Designing a minibinder against an Acinetobacter adhesin

The target is the trimeric autotransporter adhesin YadA-like C-terminal membrane anchor domain-containing protein from Acinetobacter sp. ANC 3813.

Target sequence: MHGHGNGHGSHGNGHGGVQGPIGPQGPIGPQGETGAAGEKGDTGADGVNGLSAYEVALGNGFDGTESEWLLSLKGMDGQSFSGEEYLNESKNYTDSRINDLNRRFDNFKGSVYAAVASSIAIASLPQPTDAGYSMLSIGAGTWKSEQGFAIGFSGVTQNNKYVYKMAASGNTEGDFGAGASVGVQWK

Starting binder: DKDKKNVFVISVRLSDGDDPLDAAQKILTKLLELRSRDDVANKKPIDSAIKAAEKLKEELSKSKS

All structures and binding outcomes here are computational predictions, and none has been measured.

The first candidate puts aspartate in place of the binder's Asn6, valine in place of Ile10, glutamate in place of Leu14 and glutamine in place of Ala53. The first three make backbone hydrogen bonds to target Thr142, Ile138 and Ser134, while Ala53 grazes Ile138. (Throughout, residues numbered above 100 are the target's, and the rest the binder's.) The predicted effect is strongly negative, with no reliable pose. Polar side chains may be unwelcome at 14 and 53.

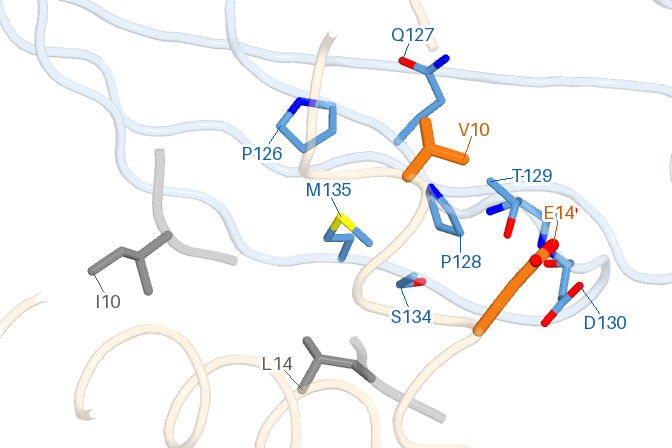
Valine at 10 and glutamate at 14, overlaid on the earlier pose, with old side chains gray, new ones orange and target residues, including Ser134 and Met135, blue. These views use one predicted model apiece and draw its polar contacts as dashes; the description keeps to bonds found in a majority of the models.

Next come isoleucine in place of Val9, glutamate in place of Pro20, asparagine in place of Ala24 and aspartate in place of Ala49. Val9 rests against Ser124, Pro126 and Gly139; Pro20 and Ala24 skim Leu136; Ala49 skims Ile138 and Ala140. The modelled interface deteriorates sharply and loses any clear pose, perhaps because charges now border hydrophobic target residues.

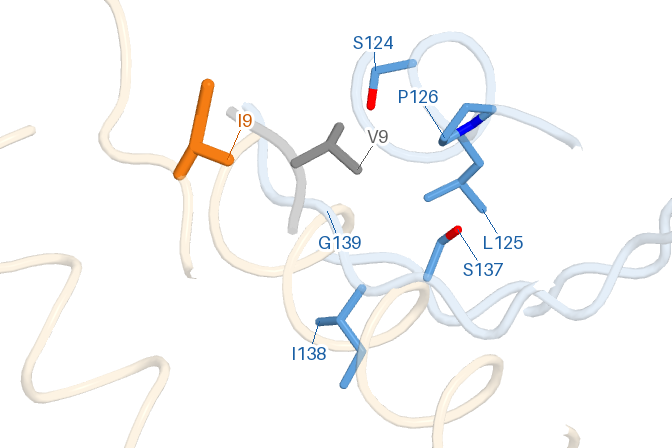
Isoleucine at 9, overlaid on the earlier pose near target Ser124 and Pro126.

Another candidate has methionine in place of both Ala24, near Leu136, and Ala52, which meets Phe149 and Ile151. It is far less likely to bind, by the model, and finds no convincing placement. One or both sites may lack room for a long side chain.

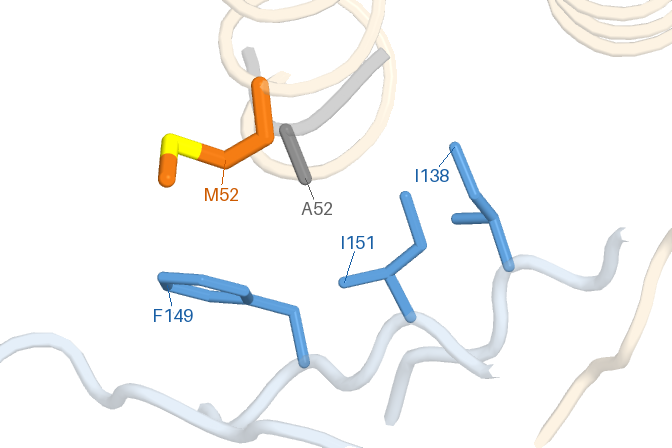
Methionine at 52 with target Phe149 and Ile151.

Isoleucine goes in place of Phe8 and Leu14, and leucine in place of Ala23 and Lys44. The first pair bond to the backbone of Ala140 and Ser134, Ala23 grazes Leu136, and Lys44 contacts Gln147. The predicted effect is heavily negative. With no dependable pose, the cause is unclear.

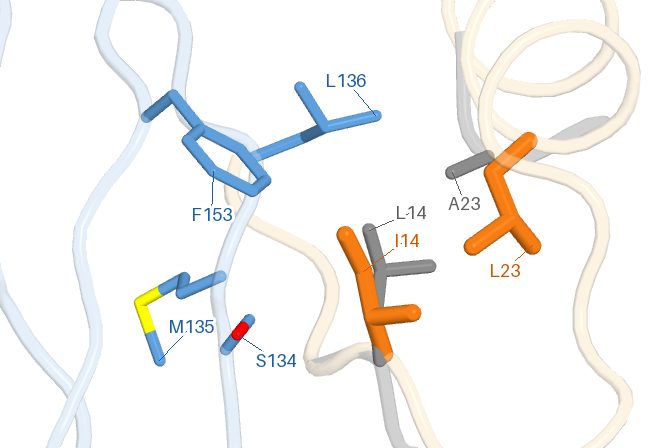
Isoleucine at 14 and leucine at 23 with target Ser134 and Leu136.

The next candidate has proline in place of Asp16, a loop residue without steady target contact, and methionine in place of Ala53, which just reaches Ile138 from the second helix. The modelled interface improves, making this the running best. Pro16 meets Gly132, Met53 settles against Ile138, and Arg13 and Leu14 pick up Met135, although hydrogen bonds to Thr142 and Ser137 disappear. A stiffer loop, fuller hydrophobic packing or both could explain the gain.

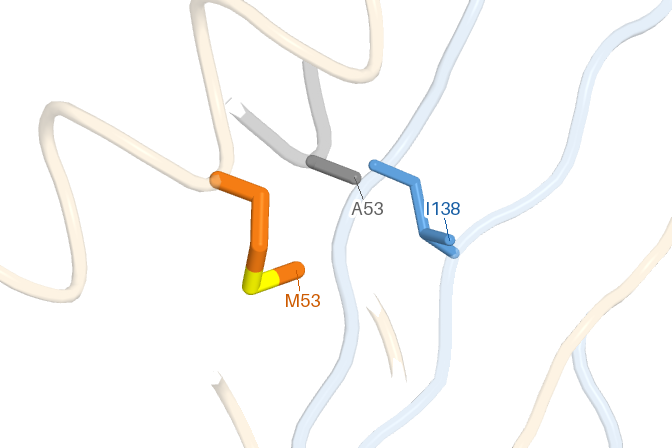
Methionine at 53 with target Ile138.

On that design, tyrosine goes in place of Arg13 and asparagine in place of Ser15. Both old residues touch Tyr133, and Arg13 also contacts Met135 and forms a salt bridge with Asp130. By the model, binding becomes much less likely, with no trustworthy pose. Uncharged tyrosine cannot keep the salt bridge, which is a plausible cause.

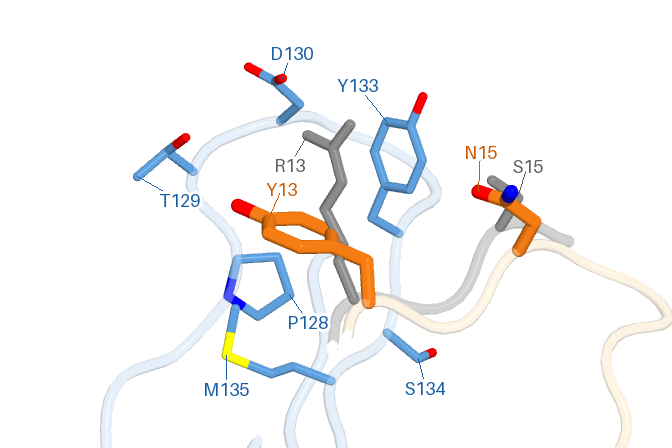
Tyrosine at 13 and asparagine at 15 with target Asp130 and Tyr133.

Isoleucine in place of Leu14 returns, now with lysine in place of Met53. Leu14 lies along Ser134, Met135 and Leu136, and Met53 covers Ile138. The predicted effect is strongly negative, leaving the pose unresolved. Lysine brings charge to a greasy contact, and isoleucine, which branches closer to the backbone than leucine, may fit poorly.

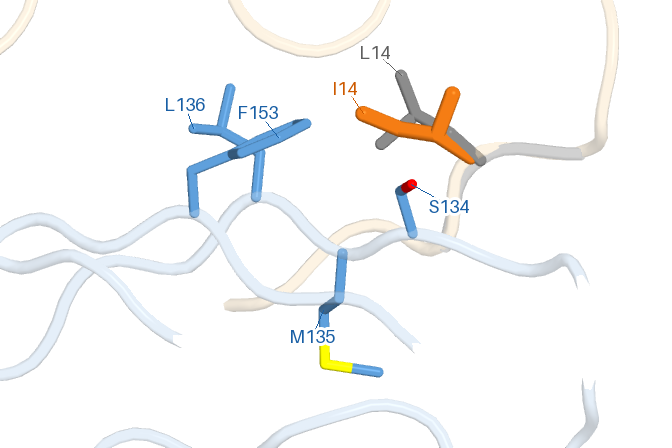
Isoleucine at 14 with target Ser134, Met135 and Leu136.

The following candidate carries isoleucine in place of Val12, whose backbone bonds to Leu136, and methionine in place of Ile27, which meets Leu136 and Ser137 from the first helix. The modelled interface deteriorates badly. The backbone bond survives and Met27 adds Ile138, but Val9 loses Ser124 and Leu56 loses Leu136. These small shifts do not readily explain so large a drop.

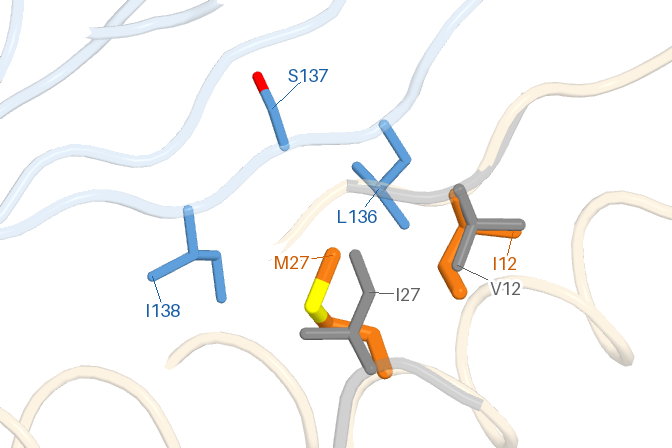
Isoleucine at 12 and methionine at 27 with target Leu136 and Ile138.

Isoleucine in place of Arg13, the partner of Asp130, is paired with valine in place of Ala52, which sits against Phe149. This candidate is far less likely to bind, by the model, and has no settled pose. The missing positive charge is again a suspect, as is added bulk at 52.

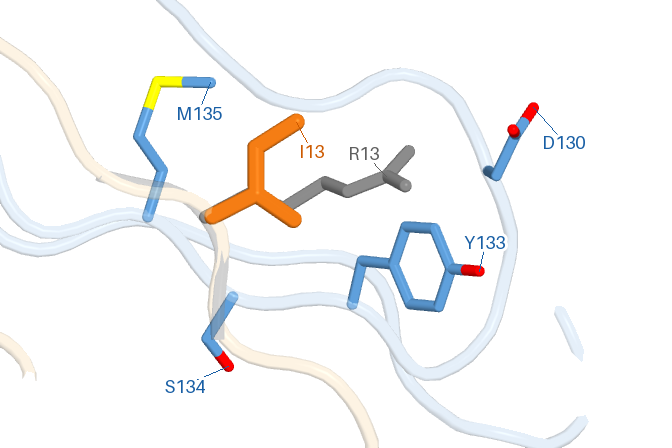
Isoleucine at 13 with target Asp130 and Tyr133.

Two loop replacements follow: aspartate in place of Asn6, now only brushing Thr142, and glutamate in place of Asp39, which has no lasting target contact. The predicted effect is positive, and both join the running best. Neither new residue holds on to the target, but Asn42 gains a hydrogen bond to Gln147, so the benefit may be indirect.

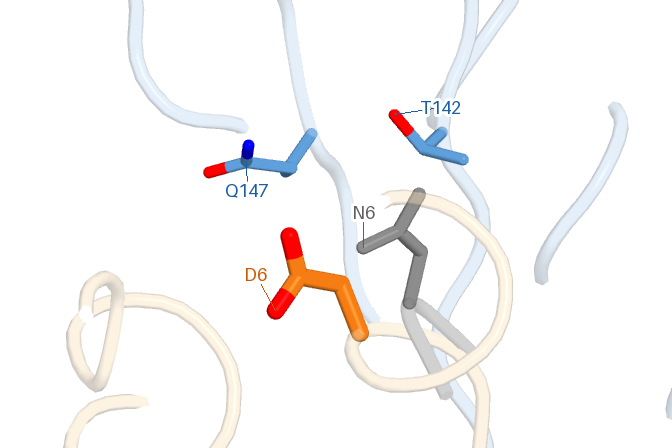
Aspartate at 6 with target Thr142 and Gln147.

The next candidate puts lysine in place of both Arg13 and Ser15, methionine in place of Ser48 and serine in place of Ala49. Arg13 engages Asp130, Tyr133 and Met135, while the others touch Tyr133, Phe149 and Ile138, respectively. The modelled interface improves, and all four are carried forward. Lys13 gives up Met135 but keeps the salt bridge, Lys15 and Ser49 retain the old contacts, and Met48 extends across Phe149, Asn171 and Thr172. That wider reach may help, though no replacement is tested alone.

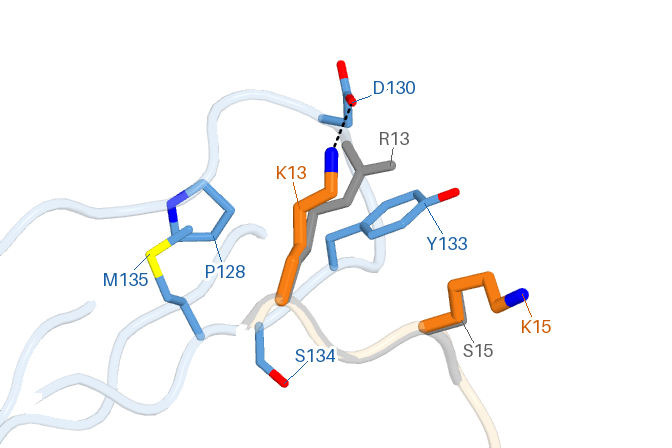
Lysines at 13 and 15 with target Asp130 and Tyr133.

Now aspartate goes in place of Ser11, glutamate in place of Lys15, isoleucine in place of Ala24 and leucine in place of Ile27. Ser11 contacts Met135 and Ser137, Lys15 meets Tyr133, Ala24 grazes Leu136, and Ile27 spans Leu136 to Ile138. The predicted effect is sharply negative. Asp11 adds Pro126, but Leu27 loses Ser137, and Phe8, Leu14 and Leu56 also shed contacts. A charge beside Met135 or a reshaped helix face may loosen the fit.

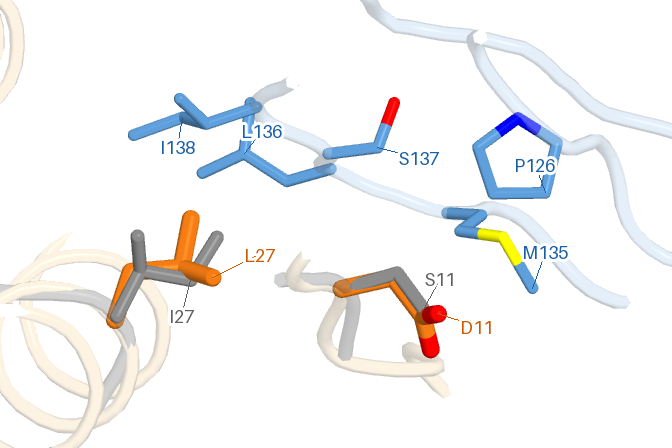
Aspartate at 11 and leucine at 27 with target Met135 through Ile138.

Glutamate in place of Ile27, over that same Leu136 to Ile138 stretch, comes with glutamine in place of Lys51, which lacks a steady contact. By the model, binding is far less likely, and no credible pose emerges. The cost of burying a carboxylate among hydrophobic side chains is the likelier reason.

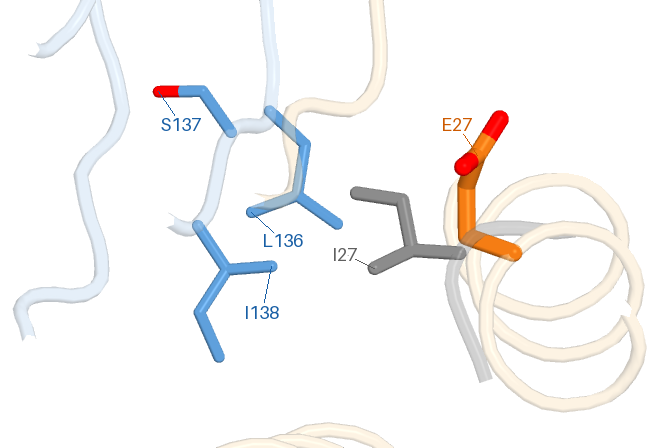
Glutamate at 27, overlaid on the earlier pose near target Leu136 and Ile138.

Another candidate has lysine in place of Phe8, methionine in place of Ser11, tryptophan in place of Val12 and threonine in place of Pro16. In order, the old residues meet Gly139 and Ala140, Met135 and Ser137, Leu136, and Gly132. The modelled interface deteriorates severely, leaving no reliable arrangement. Bulkier side chains at 11 and 12 could obstruct strand pairing.

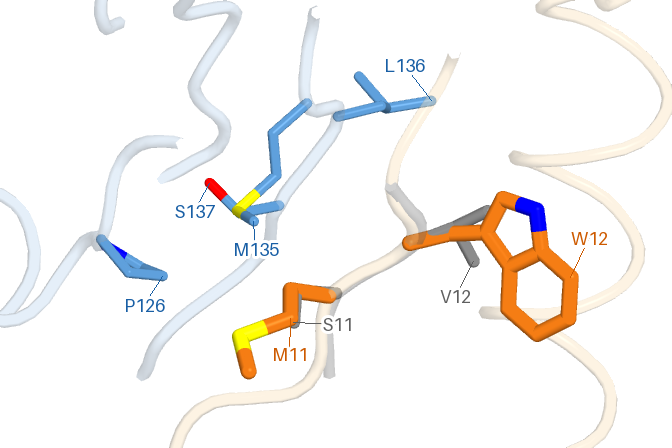
Methionine at 11 and tryptophan at 12 with target Met135 and Leu136.

Glycine in place of Ser11, against Met135 and Ser137, accompanies alanine in place of Ser63, which has no stable target contact. The predicted effect is about neutral, so the running best stands. Gly11 only skims Met135 through Ser137, suggesting that the serine side chain contributes little.

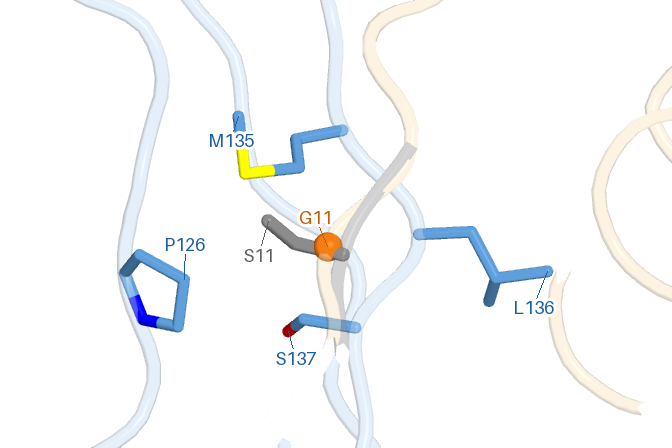
Glycine at 11 with target Met135 and Ser137.

Next are leucine in place of Val9, phenylalanine in place of Lys13, lysine in place of Ile27 and glutamate in place of Ser49. Val9 touches Pro126, Lys13 pairs with Asp130, and the other two share Ile138. This candidate is much less likely to bind, by the model, and its pose is uncertain. Removing the salt bridge and placing charges beside Ile138 probably both hurt.

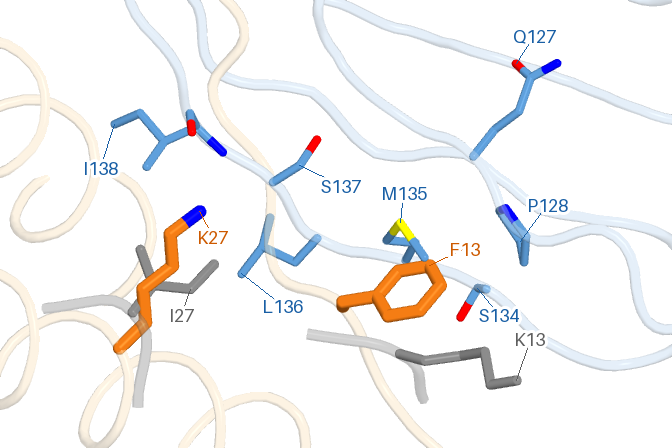
Phenylalanine at 13 and lysine at 27, overlaid on the earlier pose near target Pro128 and Leu136.

Arginine goes in place of both Lys13, which contacts Asp130 and Tyr133, and Glu54, which has no regular target partner. The modelled interface is essentially unchanged, and the running best stays. Arg13 keeps the salt bridge and regains Met135, suggesting that either basic residue serves.

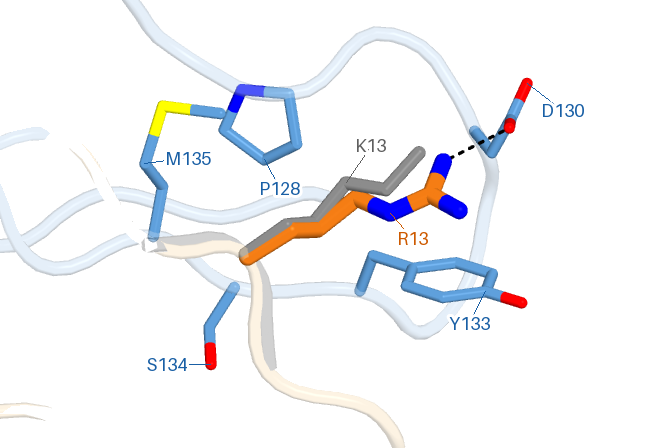
Arginine at 13 with target Asp130, Tyr133 and Met135.

The best design overall carries Asp6, Lys13, Lys15, Pro16, Glu39, Met48, Ser49 and Met53. Its interface is confidently predicted, and by the model it is far more likely to bind than the starting design.

Final binder: DKDKKDVFVISVKLKPGDDPLDAAQKILTKLLELRSRDEVANKKPIDMSIKAMEKLKEELSKSKS

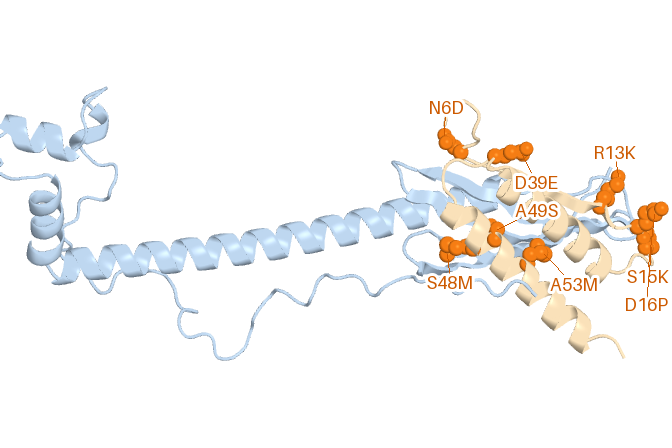
The final complex, with the target pale blue, the binder pale orange and side chains that differ from the start as orange spheres.

The predictions favor a binder strand paired with the target's, through backbone hydrogen bonds from Phe8, Ile10, Val12 and Leu14 to Ala140, Ile138, Leu136 and Ser134. They favor a small, neutral residue at 11 and lysine or arginine at 13 to meet Asp130, with Lys15 and Pro16 continuing onto Tyr133 and Gly132. From the helices, they prefer hydrophobic cover: Ile27, Leu31, Met53 and Leu56 over the patch formed by Leu136, Ile138 and Ile151, and Met48 and a small Ala52 against Phe149.

The modelled results argue against charge at 27, 49 or 53, extra bulk at 24 or 52, and losing the positive charge at 13. Even conservative replacements at 12, 14 and 27 appear only in much poorer candidates. Because the replacements always come in groups, these preferences remain inferences from recurring patterns.